# Editing a minibinder against a Pseudomonas RHS repeat protein

The target was an RHS repeat domain-containing protein from Pseudomonas, possibly a single domain of it. Its site spanned a series of strands and connecting loops, mixing aromatic, aliphatic and charged side chains.

Target sequence: GGAKRYRYDDLGRQIAREDEQGALTQYQWDSVGRLIRIVLPGGATREYSYNPYGKITAERDERGHVTRYEYADGLHLISRRLNADGTQVNYRYDNARLLLTEIENEVGETYRLNYHPNGLIQQEIG

Starting minibinder, 86 residues: MEKLSDNYRVQVFYDPEENFVLIQLVDANGKLLDSFISHDPDLIFYFFGQIKQAVRKIVKDEKEREEILKRLDEIEERVIKKIEER

Here is the predicted structure of the unmutated complex.
């Protein structure tokens, strides 16, 4: 086994990651610092598009399938993910702090996120 | 939620069953300043990069800014380790 390796451009943006087996993932950036393409091991790509506010609007996966994202009017918060197969995911926010409170998946099941009064999420990675 | 300084917090949530990552940058009062959600955990480094850029634009005090950036590096490292351990 080798070591994990990371490469960066002159602006400090990650342009490559190599796992312990030598599998190489590469990252391409536009002139304003947005990630526009991931080149997977083997050469397949994922591509990303953005609105003027820097929020993702479309993803094209390595098989050519396109996922699109809609945003709440005037809030720049994701409201819907439109999957390539015609299914969708919906996102809902509280009115007071605009924190994400619900994700409704493709089969109508709702995942809820709860927050303490100070805005801390009750479930954390770490 | 992880404290970045007296004025800023970050929340990172990873749910392996629903396969999504949520990152929210908030001020000390819990007001949302920026957020990123994705169903691809391999984009964690990108999302932390975006939050660091936001910090560089918003936080003018050099010492506070460097403290926050260092803290974000520590948080990112722990998140990546947890995802790799799943």
């Amino acid at each position: 086994g080798g070591a994990k390796r990371y490469r960066y451009d002159d602006l400090g943006r990650q342009i490559a990651r190599e796992d312990e087996q030598g599998a190489l993932t590469q990252y391409q950036w536009d002139s304003v610092g947005r990630l526009i393409r991931i080149v997977l091991p083997g050469g397949a790509t994922r591509e990303y598009s953005y609105n003027p506010y820097g929020k993702i609007t479309a993803e094209r996966d390595e098989r050519g399938h396109v996922t699109r994202y809609e945003y709440a009017d005037g809030l720049h918060l994701i409201s819907r993910r439109l999957n390539a197969d015609g299914t969708q995911v919906n996102y809902r926010y509280d009115n007071a702090r605009l924190l994400l409170t619900e994700i409704e998946n493709e089969v109508g099941e709702t995942y809820r996120l709860n927050y303490h009064p100070n805005g801390l999420i009750q479930q954390e990675i770490g | 939620m992880e404290k970045l300084s007296d004025n800023y917090r970050v929340q990172v949530f990873y749910d392996p069953e629903e396969n999504f990552v949520l990152i929210q940058l908030v001020d000390a009062n819990g007001k949302l300043l920026d957020s990123f959600i994705s169903h691809d955990p391999d984009l964690i480094f990108y999302f932390f990069g975006q939050i660091k850029q936001a910090v560089r634009k918003i936080v003018k005090d050099e010492k506070e800014r460097e403290e926050i950036l260092k803290r974000l590096d520590e948080i990112e490292e722990r998140v990546i380790k947890k995802i790799e351990e799943r």

Every structure and outcome here came from computed models of the complex, not from measurement. Each step began from the best design so far and was compared with it.

## Step 1: p.His39Leu/p.Asp40Tyr

The loop edits p.His39Leu/p.Asp40Tyr weakened predicted binding and were dropped. Binder His39 had hydrogen-bonded to target Arg81 and Tyr91, and binder Asp40 had formed a salt bridge with target Arg46. Removing these polar partners may have mattered, but the new complex was too uncertain to interpret.

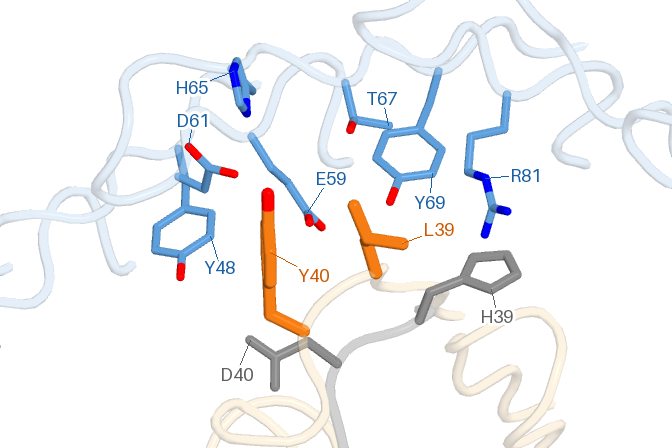
Binder edits p.His39Leu/p.Asp40Tyr, with old side chains gray, new ones orange and target residues, including Tyr48, Glu59 and Arg81, blue. In every panel, a dashed line is a polar contact in that particular model; the description keeps to bonds found in a majority of the models.

## Step 2: p.Glu18Phe/p.Asp42Glu

With p.Glu18Phe/p.Asp42Glu, predicted binding was stronger, and both edits were kept. Binder loop residue Glu18 had rested on target Tyr111, whereas the phenylalanine ring also covered target Asn105, Glu109 and Thr110. In the binder's first helix, Asp42 had only grazed target Arg46, while the longer glutamate formed a salt bridge with target Arg17. Either gain could have contributed.

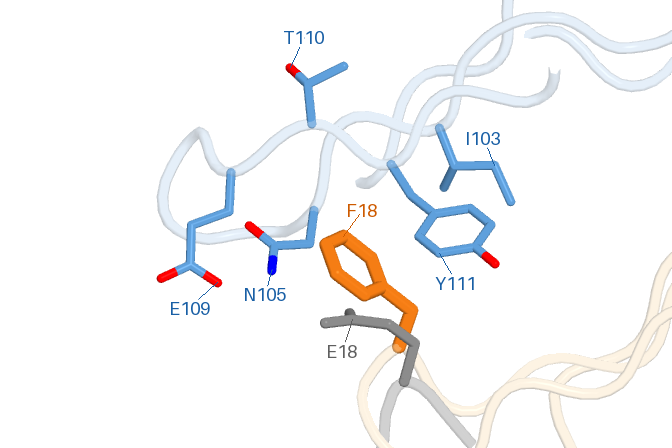
The p.Glu18Phe edit beside target Asn105, Glu109, Thr110 and Tyr111.

## Step 3: p.Phe18Thr/p.Asn29Ala/p.Gly30Met

The variant p.Phe18Thr/p.Asn29Ala/p.Gly30Met scored below the best design so far and was set aside. The binder shifted, and its small Thr18 lost the ring's packing. In another binder loop, Ala29 made no lasting contact, and Met30 traded glycine's backbone hydrogen bond to target Asn118 for packing against target Arg97, Leu99 and Gly119.

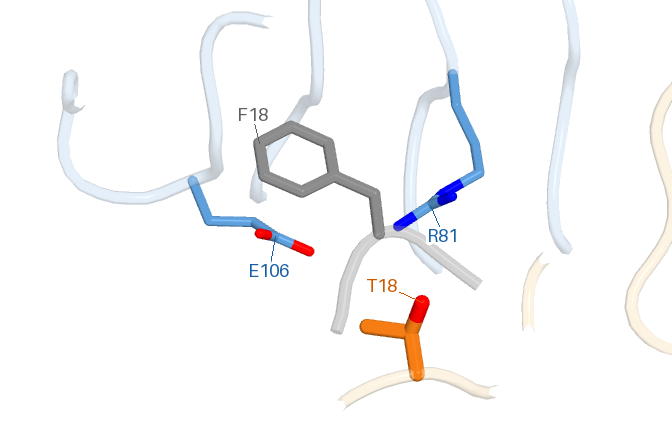
The p.Phe18Thr edit near target Arg81 and Glu106, with the old binder overlaid on the new pose.

## Step 4: p.Tyr14Phe/p.Leu32Tyr/p.Leu43Ser

Predicted binding was weaker after p.Tyr14Phe/p.Leu32Tyr/p.Leu43Ser, so none was retained. Binder loop residue Leu32 had lain against target Leu98 and Leu99. Tyrosine left Leu99 for target Leu77 and hydrogen-bonded to the backbone of target His76. Binder Ser43 still met target Tyr48, though with less nonpolar surface to offer, and binder position 14 was peripheral in both forms.

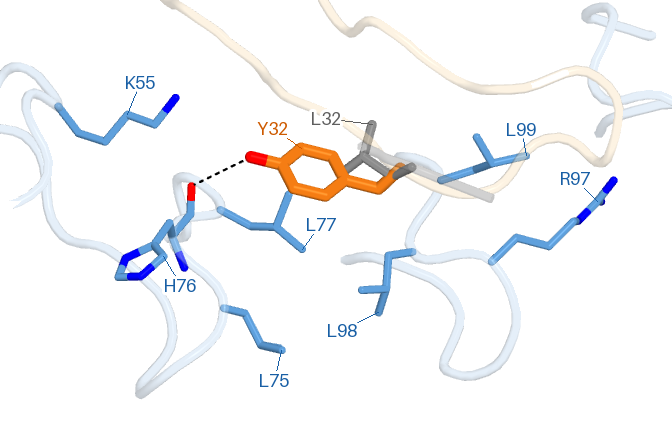
The p.Leu32Tyr edit among target His76, Leu77, Leu98 and Leu99.

## Step 5: p.Ala28Leu/p.Leu32Phe

The pair p.Ala28Leu/p.Leu32Phe scored below the best design so far and was discarded. Binder loop position 28 only brushed target Asn118, before and after. Like tyrosine, binder Phe32 exchanged target Leu99 for Leu77, suggesting that a ring could not sit where leucine had.

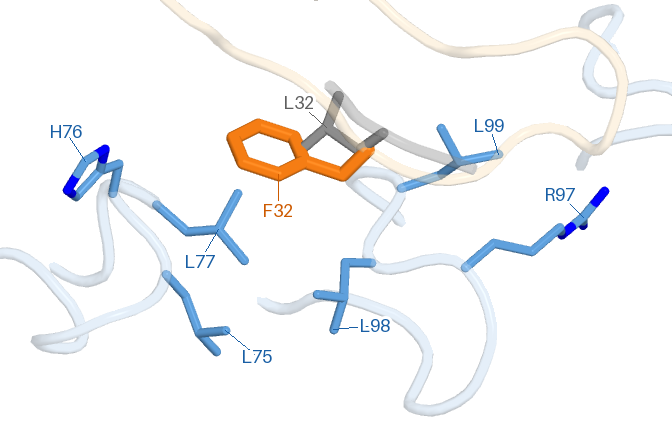
The p.Leu32Phe edit near target Leu77, Leu98 and Leu99.

## Step 6: p.Leu43Gln

On its own, p.Leu43Gln gave weaker predicted binding, and leucine stayed. This residue of the binder's first helix still leaned on target Tyr48 and added a hydrogen bond to target Glu59. That bond perhaps failed to repay the cost of taking an amide out of water.

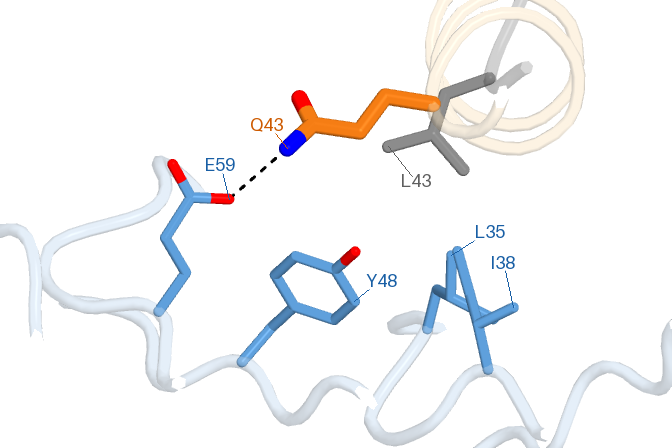
The p.Leu43Gln edit beside target Tyr48 and Glu59.

## Step 7: p.Phe18Trp/p.Phe20Tyr/p.Arg86Glu

Together, p.Phe18Trp/p.Phe20Tyr/p.Arg86Glu scored below the best design so far and went no further. Binder Trp18 left the patch around target Tyr111 to hydrogen-bond with target Glu106. On the binder's third strand, Tyr20 met target Arg81 instead of Ile103 and Tyr111. Binder position 86 stayed out of contact, so the displaced rings were the likelier cause.

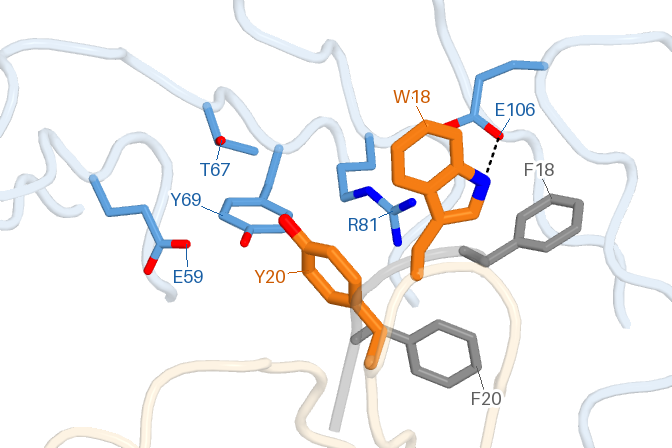
The p.Phe18Trp/p.Phe20Tyr edits near target Arg81 and Glu106, with the old binder overlaid on the new pose.

## Step 8: p.Phe45Ile

The edit p.Phe45Ile strengthened predicted binding and was carried forward. In the binder's first helix, isoleucine kept phenylalanine's packing against target Tyr27 and Trp29 but gave up target Gln14. Neighboring binder Tyr46 gained a hydrogen bond to the backbone of target Gly54. A smaller hydrophobic side chain may have let the helix settle better.

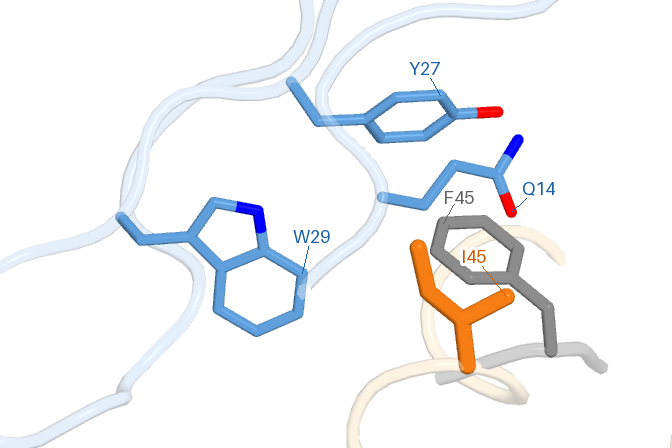
The p.Phe45Ile edit beside target Gln14, Tyr27 and Trp29.

## Step 9: p.Gln11Tyr/p.Gly30Thr/p.Ile45Tyr

Introducing p.Gln11Tyr/p.Gly30Thr/p.Ile45Tyr weakened predicted binding, and all were reverted. Binder strand residue Gln11 and loop residue Gly30 had hydrogen-bonded to the target backbone at Gly119 and Asn118, respectively, but their replacements offered only packing. Binder Tyr45 reached target Gln14 and Arg17 while losing Trp29. Any of these trades could have been costly.

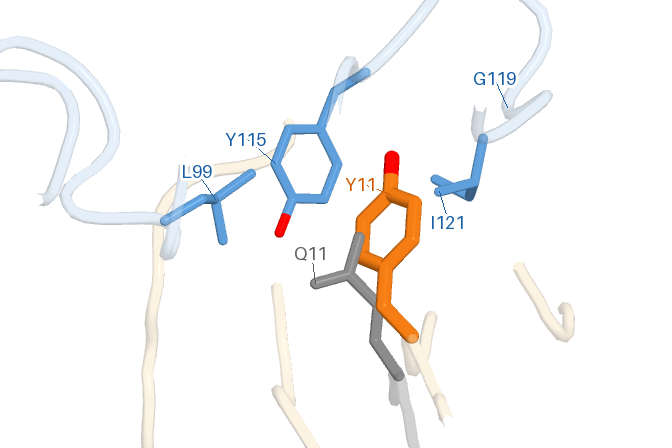
The p.Gln11Tyr edit near target Tyr115, Gly119 and Ile121.

## Step 10: p.Met1Arg

Predicted binding was much weaker with p.Met1Arg, which was rejected. The binder's N-terminal methionine had rested on target Leu120, whereas arginine only skimmed target Ile121 and Glu124. Binder Phe13, Asp15 and Gln24 also lost contacts, so a charge beside this nonpolar patch apparently unsettled more than the terminus.

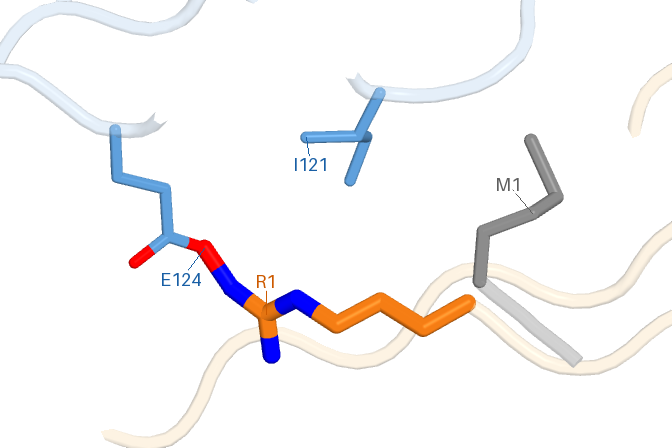
The p.Met1Arg edit near target Ile121 and Glu124, with the old binder overlaid on the new pose.

## Step 11: p.Ala28Leu/p.Phe36Asn/p.Ser38Val

The combination p.Ala28Leu/p.Phe36Asn/p.Ser38Val scored below the best design so far and was not kept. On the binder's fourth strand, Asn36 replaced ring packing against target Lys55 with a hydrogen bond. Binder Val38, lacking serine's hydroxyl, lost the hydrogen bond to target Glu59. Binder Leu28 found no stable partner.

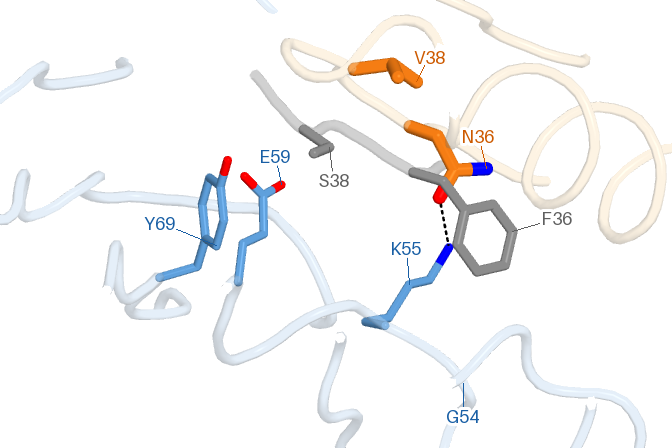
The p.Phe36Asn/p.Ser38Val edits beside target Lys55 and Glu59.

## Step 12: p.Asp15Val/p.Asn19Glu/p.Leu32Ala

With p.Asp15Val/p.Asn19Glu/p.Leu32Ala, the binder scored above the best design so far and replaced it. Binder strand residue Val15 presented a nonpolar surface to target Tyr111 in place of a charge. On the next binder strand, Glu19 kept a backbone hydrogen bond to target Arg81 and added a salt bridge with it, despite nearing target Glu106.

Binder Ala32 preserved leucine's packing against target Leu98 and Leu99 and its backbone hydrogen bond to target Arg97. The edits' separate contributions remained unknown.

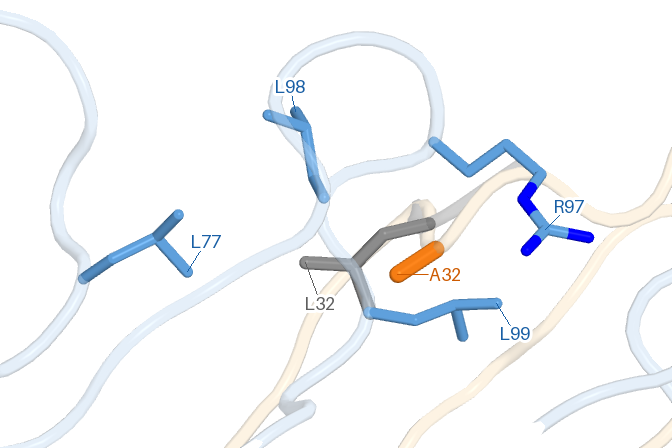
The p.Leu32Ala edit near target Arg97, Leu98 and Leu99.

## Step 13: p.Lys31Tyr/p.Lys81Glu

The edits p.Lys31Tyr/p.Lys81Glu made predicted binding weaker and were left behind. Binder loop residue Tyr31 kept lysine's contact with target Arg97 and added target Ala96. Position 81, in the binder's second helix, had no lasting target contact either way. The contacts did not explain the decline.

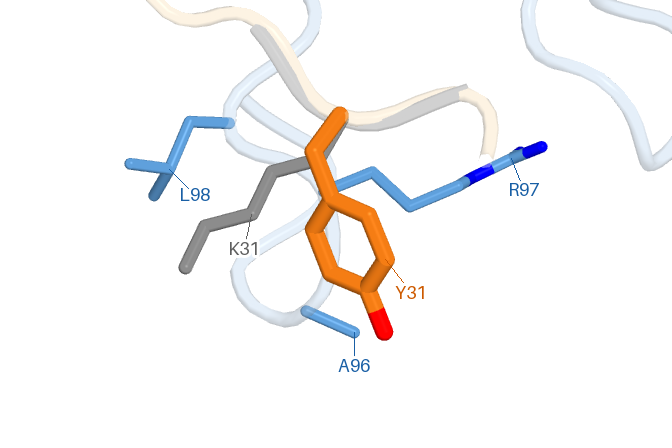
The p.Lys31Tyr edit beside target Ala96 and Arg97.

## Step 14: p.Ala32Phe/p.Ser35Glu

The variant p.Ala32Phe/p.Ser35Glu scored far below the best design so far and was abandoned. Binder Phe32 again favored target Leu77 over Leu99, this time also losing the backbone hydrogen bond to target Arg97. On the binder's fourth strand, Glu35 reached target Leu77 and Tyr93 but lost serine's backbone hydrogen bond to target Lys55. The larger side chains may have pried this segment away.

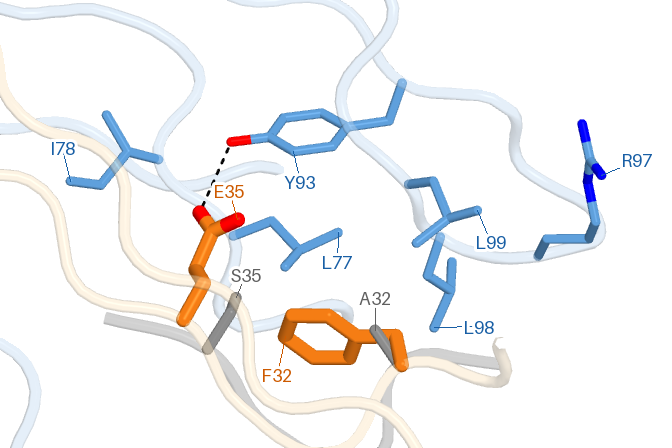
The p.Ala32Phe/p.Ser35Glu edits among target Leu77, Tyr93, Arg97 and Leu99.

## Step 15: p.Phe18Met

Predicted binding was weaker for p.Phe18Met, so phenylalanine remained. The binder's ring had covered target Asn105, Glu109, Thr110, Tyr111 and Gly126, but methionine retained only Tyr111. Hydrophobicity alone seemed insufficient, and given the tryptophan variant, the patch probably suited phenylalanine's particular size and flat shape.

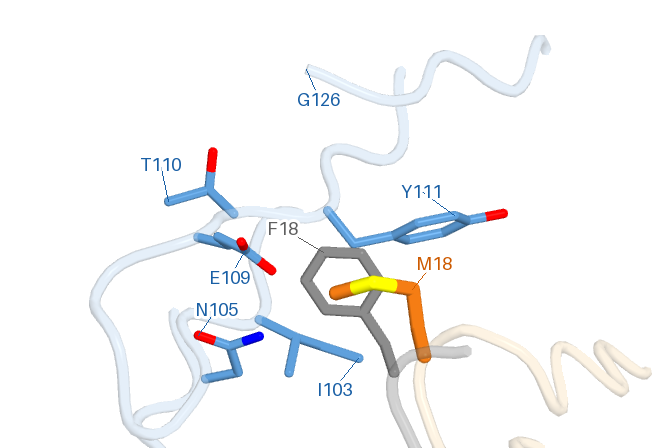
The p.Phe18Met edit near target Asn105, Glu109, Thr110, Tyr111 and Gly126.

## Step 16: p.Ala28Leu

Alone, p.Ala28Leu left predicted binding essentially unchanged and was not adopted. Either binder side chain merely grazed target Asn118. This suggested that the losses in steps 5 and 11 came from the accompanying edits.

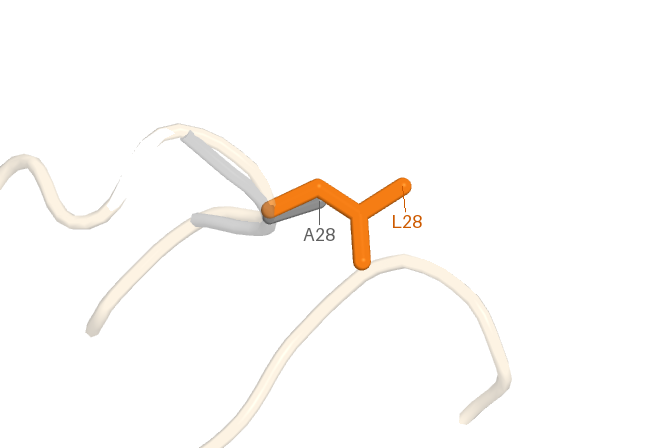
The p.Ala28Leu edit, with no target residue near enough to draw.

## Step 17: p.Val15Leu

With p.Val15Leu, predicted binding was much weaker, and valine stayed. Binder Leu15 still touched target Tyr111, but nearby binder Phe18 lost target Glu109 and Thr110. The longer hydrophobic side chain may have nudged that ring out of place, and valine also generally suits strands better.

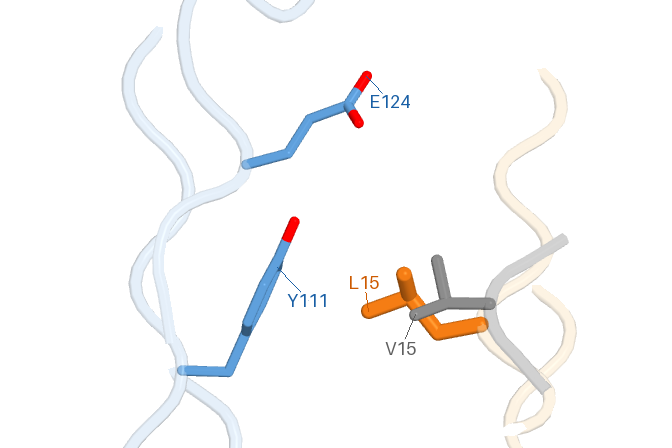
The p.Val15Leu edit beside target Tyr111 and Glu124.

## What this target wants from a binder

The best design overall came from step 12 and carried p.Asp15Val/p.Glu18Phe/p.Asn19Glu/p.Leu32Ala/p.Asp42Glu/p.Phe45Ile. Its interface was confidently modelled, and its predicted binding was much stronger than the starting design's.

Final sequence: MEKLSDNYRVQVFYVPEFEFVLIQLVDANGKALDSFISHDPELIIYFFGQIKQAVRKIVKDEKEREEILKRLDEIEERVIKKIEER

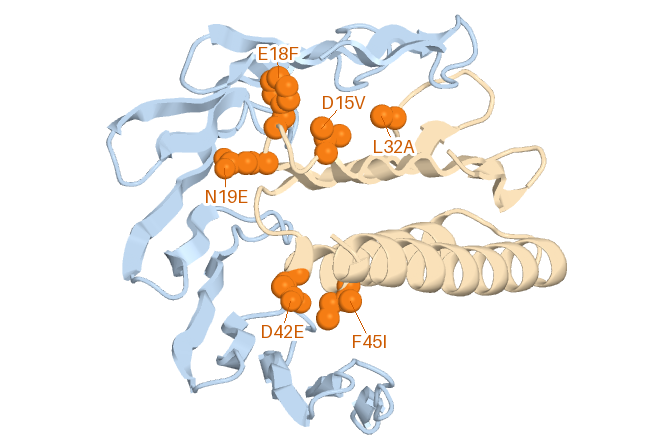
The final complex, with the target pale blue, the binder pale orange and side chains differing from the start as orange spheres.

The predictions favored closely fitted nonpolar side chains. Single edits supported binder Met1 against target Leu120, Val15 and Phe18 around target Tyr111, Leu43 against target Tyr48, and Ile45 against target Tyr27 and Trp29. Binder Phe13, Phe20, Ile37 and Tyr46 supplied further packing, though they were not tested singly.

Evidence for the polar contacts came only from combined edits. The favored design paired binder Glu19, Asp40 and Glu42 with target Arg81, Arg46 and Arg17, respectively. It also kept hydrogen bonds from binder Gln11 and Ser38, and from the binder backbone at Gly30, Ala32 and Ser35.

The predictions argued against arginine at binder position 1, leucine at 15, polar residues at 43, and rings at 32 or 45. Added bulk at 28 brought nothing, and a new side-chain hydrogen bond was no guarantee of stronger predicted binding.